Student: The target is a transporter from Betaproteobacteria, possibly a single domain of it: MAISARNLFKGKVTALKEGPIHAEVEITTTGGDKIVATLTEASVSSLGLGIGKEAVAVVKAPWVTLLTGTPEYRFSARNQLQGTVSALLKGAVNCQVTVALPGGSTVSAMVTNAAAAELCLAEGTPVTVLFKASHVFVGVPV
The starting minibinder has 92 residues: HSKAEEEAAIDERAMEIAVNILMYMAKVEDVKEDPAIAQALRDERRDFIEKNRKDYDITIERKNGEILIDVRKKGSGLGILLAGKDKAAHNQ

Computed backbone of the complex, before any changes:
């Protein structure tokens, strides 16, 4: 069965910063890639999250932004990952771009063909992968 | 001793089911202004869930601005619990 364009990061919880209503959860993959999610305290409790808990982070490809070059200003997105384009699959309007991260994870982003051209994306292009912590879903095995 | 390996493995199909349900919920929210299209997508989601309920126990809860999806394979009870922000809650 074909899998929808999505990003799965299997790892363990390595940080949990709790506020009054929301928590910030850091999941680190075996290869060292770090993904940050924002959840309510109720969800942290329901998932049984704590340091060392096995978890997966999930991000849909259309919610991922790609940047090229050296950023001239800072971004508020909590997930900013350096990587290299490893594949492009061009469709009629959109391009699915696969980015290899240093920890061995891959990230799929869905961008318009116009954006891919403007950014001069090709295999080997260094990119920054951006996505918000609030766009990350967290799963645990049960 | 392969039992321990089976119990440690994430059920990839349970993951697929949970993520697909999440994607259907997002699609329905994207077209909520068109009741006929939104209803057609709800019907597709219902059919997808019911088809998979033959082999999986599936529970979906929307609470406190979040979605909680529980998918467990019948028999083993192994599966996934998936949580995240519910974009629909921000509208009302």
């Amino acid at each position: 069965m074909a899998i929808s364009a999505r990003n799965l990061f299997k790892g363990k919880v390595t940080a949990l910063k709790e506020g009054p209503i929301h928590a910030e959860v850091e999941i680190t993959t075996t290869g060292g890639d770090k993904i940050v999610a924002t959840l309510t305290e109720a969800s942290v409790s329901s998932l049984g999250l704590g340091i060392g808990k096995e978890a997966v982070a999930v991000v849909k490809a259309p919610w991922v932004t790609l940047l090229t070059g050296t950023p001239e200003y800072r971004f508020s997105a909590r997930n900013q990952l350096q990587g290299t384009v490893s594949a492009l699959l061009k469709g009629a309007v959109n391009c699915q771009v696969t980015v290899a991260l240093p920890g061995g994870s891959t990230v799929s982003a869905m961008v318009t063909n116009a954006a891919a051209a403007e950014l001069c994306l090709a295999e080997g292009t260094p990119v920054t992968v951006l996505f918000k912590a609030s766009h990350v879903f967290v799963g645990v095995p049960v | 001793h392969s039992k321990a390996e089976e119990e440690a493995a994430i059920d990839e199909r349970a993951m697929e089911i949970a993520v697909n349900i999440l994607m259907y919920m997002a699609k329905v929210e994207d077209v909520k202004e068109d009741p006929a299209i939104a209803q057609a997508l709800r019907d597709e989601r219902r059919d997808f869930i019911e088809k998979n309920r033959k082999d999986y126990d599936i529970t979906i809860e929307r609470k406190n601005g979040e979605i909680l999806i529980d998918v467990r394979k019948k028999g083993s009870g192994l599966g996934i619990l998936l949580a995240g922000k519910d974009k629909a809650a921000h509208n009302q």
Where do they meet?

Tutor: Binder strand 3 pairs backbone to backbone with target V138 and V140, while helix 1 covers target R6, L8, V56 and F137. All structures and effects here are computed predictions, with no binding measured. Each mutant is compared with the parent, the best design so far.

Student: What do A83M and K85Q do?

Tutor: The mutant ranks about the same. On strand 3, methionine adds contact with target S43 and S46. Glutamine trades a hydrogen bond to target H22 for one to the T38 backbone, and binder K87 loses its bond to target H135. Gains and losses may cancel.

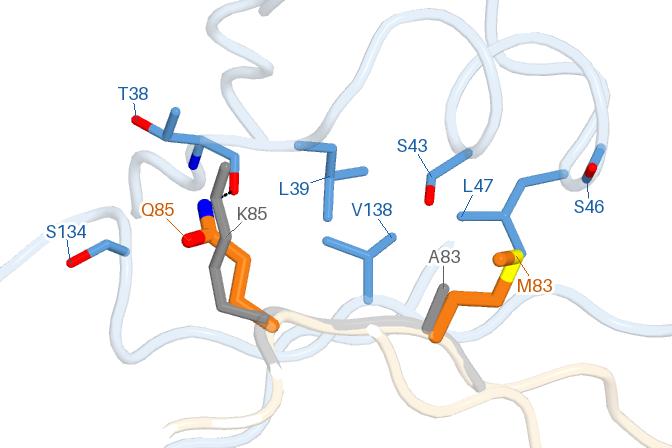
A83M and K85Q near target T38, S43 and L47, with old side chains gray, new ones orange and target residues blue. These views use one predicted model apiece and draw its polar contacts as dashes; the text follows the consensus of the predictions, so the two can differ.

Student: And A83M with I80R?

Tutor: That ranks far worse. Neither new residue can be placed reliably. Binder I80, on strand 3, lies against target G139 in the parent. Since the previous mutant tolerates A83M, suspicion falls on putting a charge in this nonpolar spot, though arginine is not tested alone.

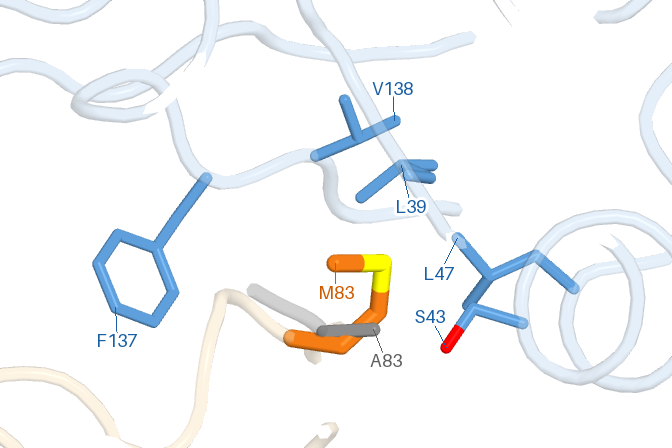
A83M laid onto the parent's pose, near target L39, S43 and L47.

Student: What about V19L in helix 1?

Tutor: The ranking hardly moves. Leucine keeps the contact with target R6 and reaches V58, but binder M15 leaves target V56, so the extra carbon seems only to redistribute packing.

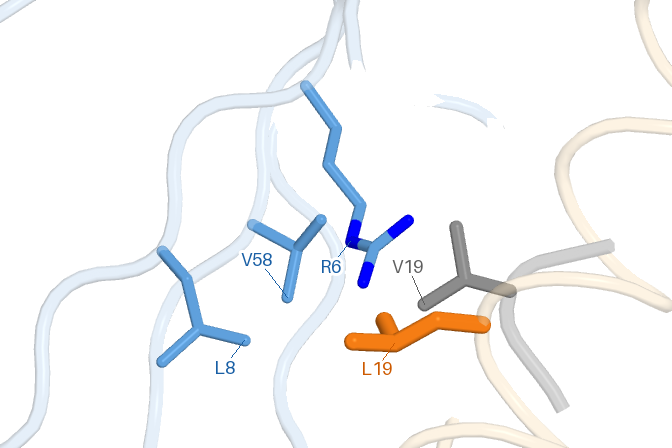
V19L beside target R6, L8 and V58.

Student: How does I80F fare?

Tutor: It ranks far better and becomes the parent. Where isoleucine meets only target G139, phenylalanine also reaches V56, V140 and P141. Glycine has no side chain, which probably leaves a hollow for the flat ring to fill. Neighbouring binder L81 also gains contact with target V140 and V142.

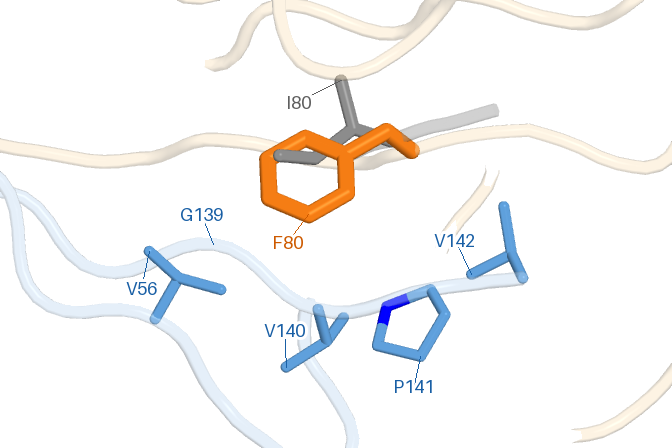
I80F among target V56, G139, V140 and P141.

Student: What happens with E66K and L82M?

Tutor: This mutant ranks worse. Binder E66, on strand 2, hydrogen-bonds to target T40 and S43, whereas lysine, unable to accept such bonds, merely grazes them. On strand 3, methionine keeps target F137 and adds G139, but binder L81 loses some packing. The missing bonds are a plausible cause, though either replacement could contribute.

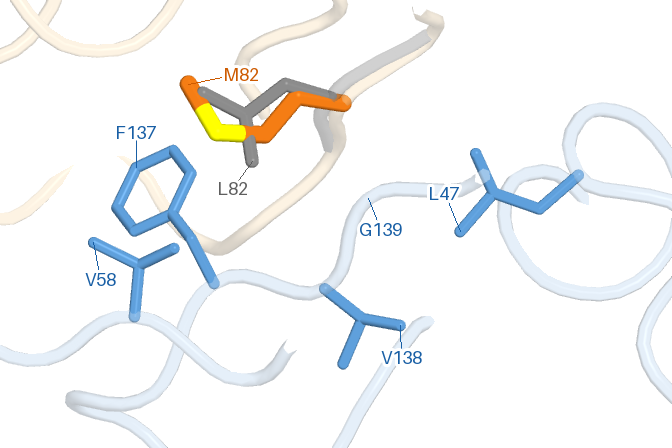
L82M near target F137, V138 and G139.

Student: And K27D with I37A?

Tutor: The pair ranks better and is carried forward. On helix 1, lysine only rests against target I3, while aspartate hydrogen-bonds to S4 and forms a salt bridge with K60. A negative charge should suit that neighbourhood better than a positive one. Binder A37, on helix 2, just brushes target M1, but its share cannot be separated.

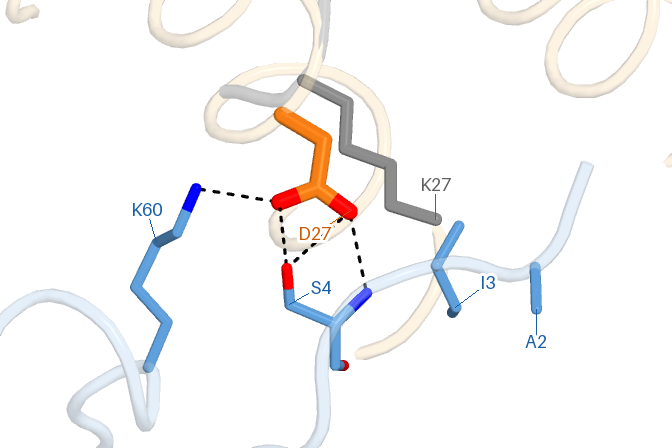
K27D beside target I3, S4 and K60.

Student: What do D27E and F80Y give?

Tutor: A worse ranking. Glutamate keeps the bonds to target S4 and K60, but binder D30 loses its hydrogen bond to target W63, and tyrosine loses the ring's contact with target V56. The longer acid may disturb its neighbour, or the hydroxyl may fit poorly in a nonpolar hollow.

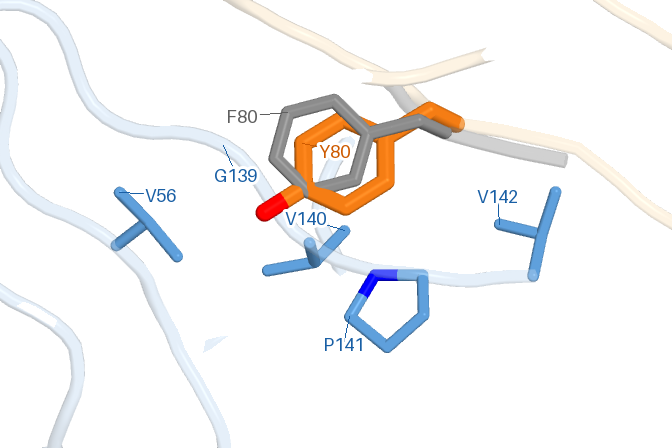
F80Y among target V56, G139 and P141.

Student: How about M15I and L81S?

Tutor: They rank level with the parent. On helix 1, isoleucine gives up methionine's contact with target K10. Serine loses target L47 and V142 but keeps the backbone bond to V140, suggesting that strand pairing matters more here than the side chain.

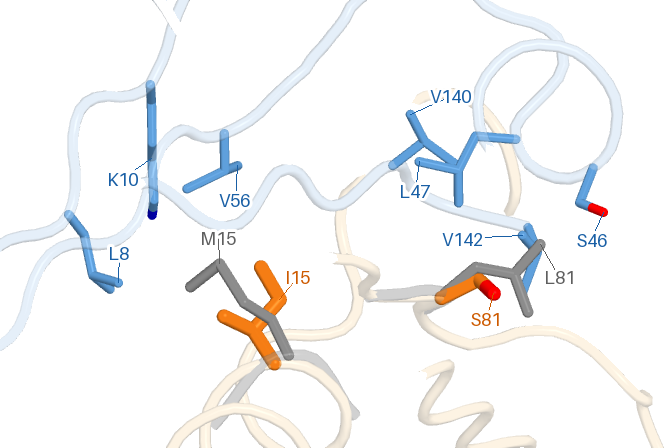
M15I and L81S with target K10, L47, V140 and V142.

Student: And L22E in helix 1?

Tutor: It ranks worse. Glutamate still meets target F137, as leucine does, but burying a charge against an aromatic ring is probably costly. Nearby, binder A26 loses its backbone bond to target K60 and its contact with W63.

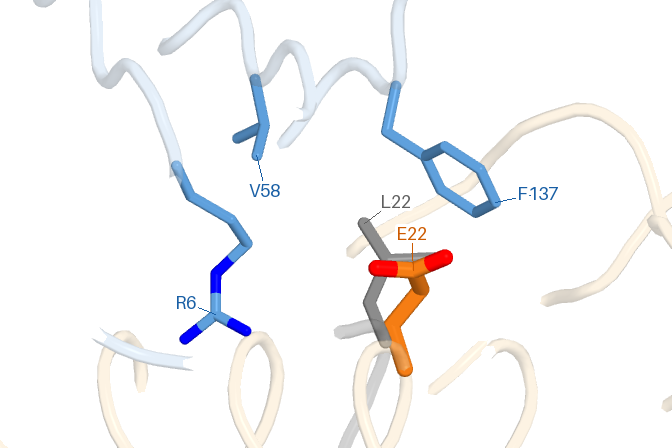
L22E near target R6, V58 and F137.

Student: What about D11E with K85P?

Tutor: There is no real change in rank. On helix 1, glutamate settles against target P141, which aspartate only skims. Proline exchanges lysine's contacts with target H22, T38 and S134 for F137. As with K85Q, the bond to target H22 looks dispensable.

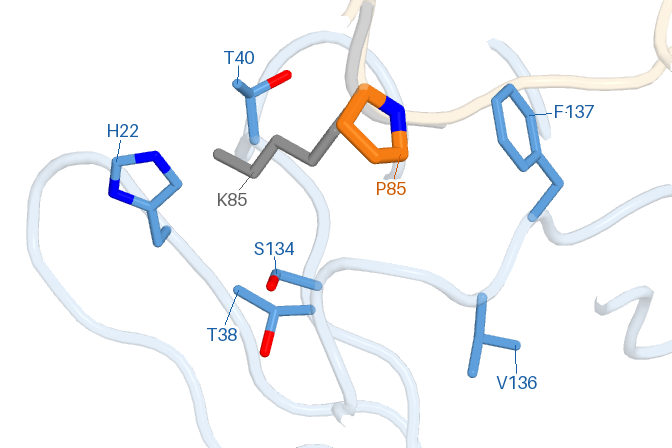
K85P near target H22, T38, S134 and F137.

Student: And D11R with L22A?

Tutor: This mutant ranks better and takes over as parent. The long arginine lies along target P141 and V142 and hydrogen-bonds to the V142 backbone. Alanine retains contact with target F137, which binder M23 now reaches too. Unlike glutamate, alanine keeps that spot nonpolar, but neither replacement can be credited alone.

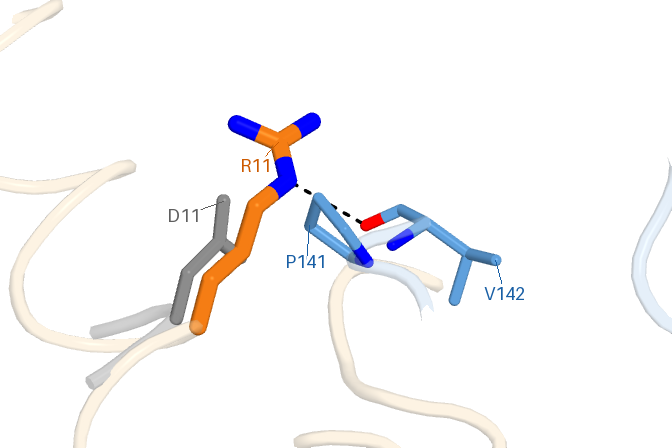
D11R beside target P141 and V142.

Student: Does D30E in helix 1 matter?

Tutor: It ranks about the same. Glutamate keeps the hydrogen bond to target W63 but loses the packing against it and the salt bridge to K60. Perhaps binder D27 already meets that lysine's need for a countercharge.

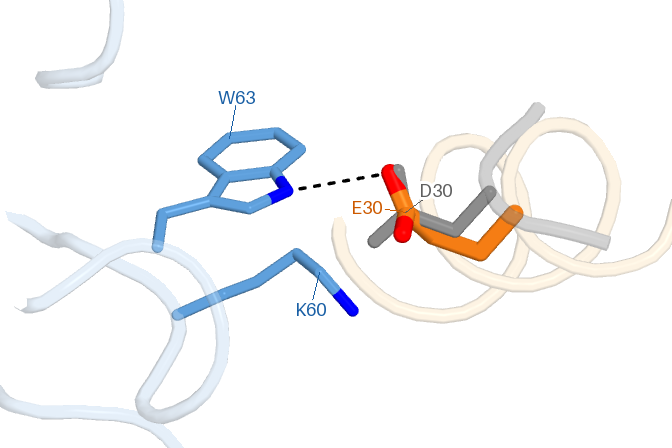
D30E beside target K60 and W63.

Student: What does A83V do?

Tutor: The ranking holds steady. Valine keeps target L47 and the backbone bond to V138, adding L39 and S43. As with methionine, extra contact here brings no evident benefit.

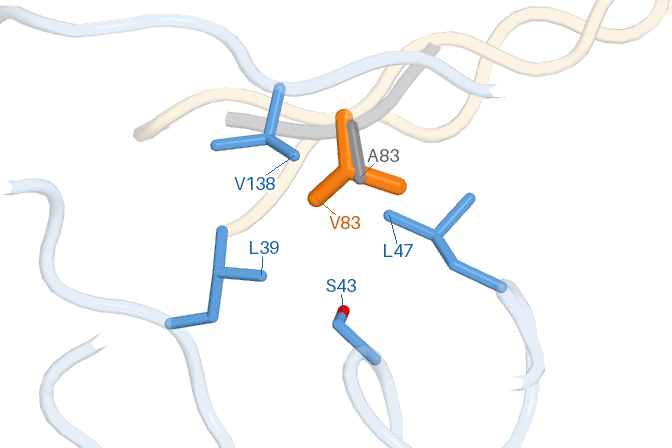
A83V among target L39, S43, L47 and V138.

Student: And A26S with R72I?

Tutor: They rank neither better nor worse. On helix 1, serine adds a hydrogen bond to target K60 but loses W63, possibly an even trade. On strand 2, isoleucine meets target V142 just as arginine does, so that contact seems to need no charge.

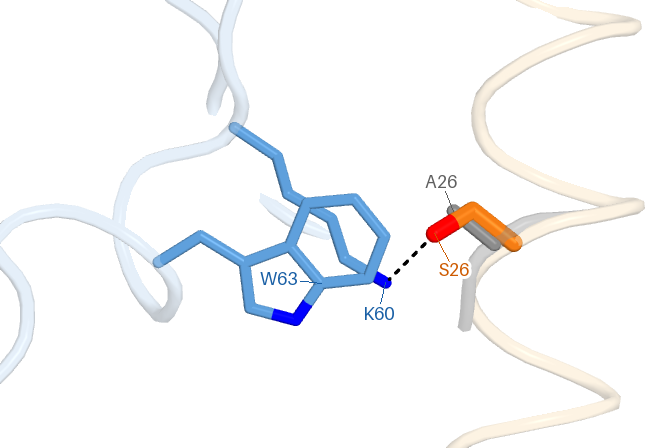
A26S near target K60 and W63.

Student: How do D27L and L82W fare?

Tutor: Together they rank far worse. Leucine cannot make aspartate's bonds to target S4 and K60, and only grazes I3. Tryptophan adds target V58 and G139, yet binder V19 and N20 lose target L8 and I3, respectively. Lost polar anchoring, crowding of helix 1 by the large ring, or both may be responsible.

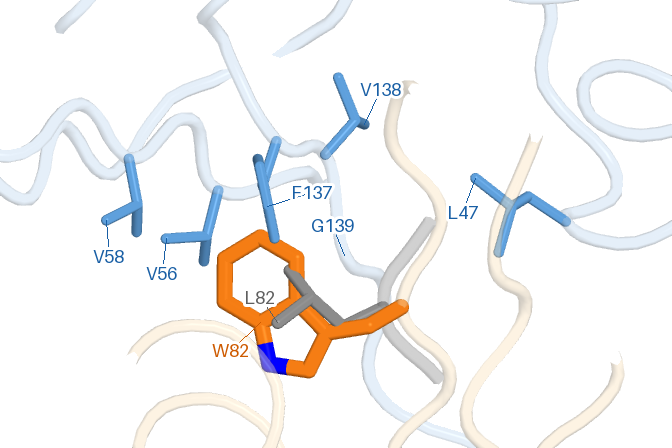
L82W among target V58, F137, V138 and G139.

Student: What about Y24S in helix 1?

Tutor: It ranks alongside the parent. Most of the contact with target I3 disappears, while binder M23 gains target V58. The ring appears to contribute little.

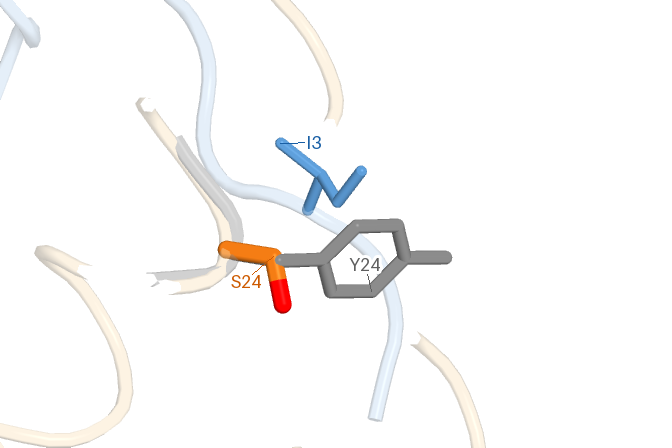
Y24S beside target I3.

Student: And L81V?

Tutor: The rank is essentially unchanged. Valine loses side-chain contact with target V140 but keeps the backbone bond, along with L47 and V142. That fits the tolerance of serine here.

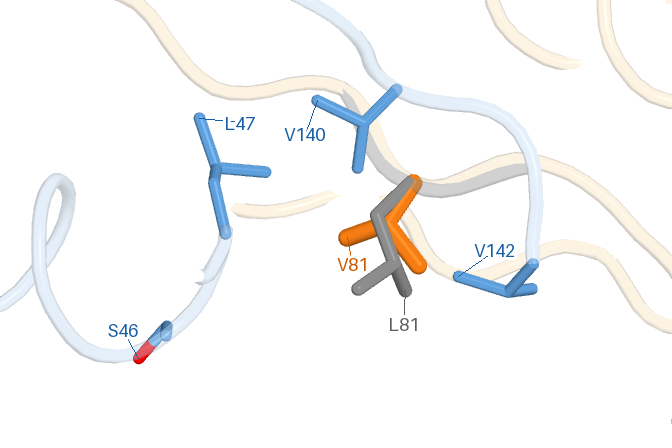
L81V near target L47, V140 and V142.

Student: Which design is best overall?

Tutor: The one carrying D11R, L22A, K27D, I37A and I80F. It ranks far better than the start, and its interface is predicted with confidence: HSKAEEEAAIRERAMEIAVNIAMYMADVEDVKEDPAAAQALRDERRDFIEKNRKDYDITIERKNGEILIDVRKKGSGLGFLLAGKDKAAHNQ

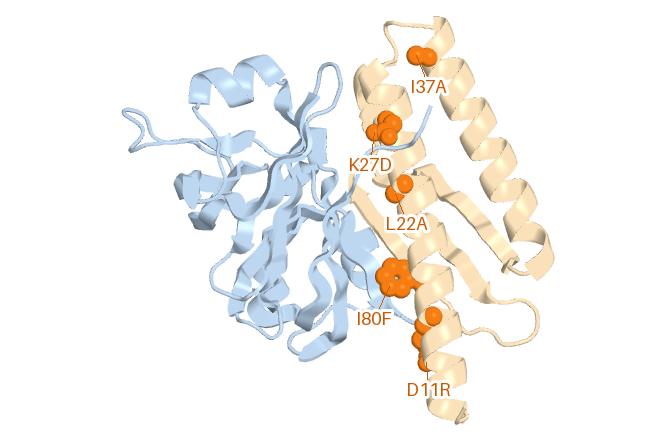
The final complex, with the target pale blue, the binder pale orange and side chains that differ from the start as orange spheres.

Student: So what does this target want from a binder?

Tutor: The predictions favor a strand paired with target V138, V140 and V142, with phenylalanine at binder position 80 over target G139. That is the clearest single gain. Position 22 is best kept nonpolar against target F137, and alanine suffices.

Paired replacements suggest, less firmly, aspartate at 27 for target S4 and K60, glutamate at 66 for target T40 and S43, and arginine at 11 for the target's chain end. Binder positions 24, 81, 83 and 85 look forgiving.

The predictions argue against glutamate at 22 and, from paired mutants only, against arginine or tyrosine at 80, lysine at 66, leucine or glutamate at 27, and methionine or tryptophan at 82.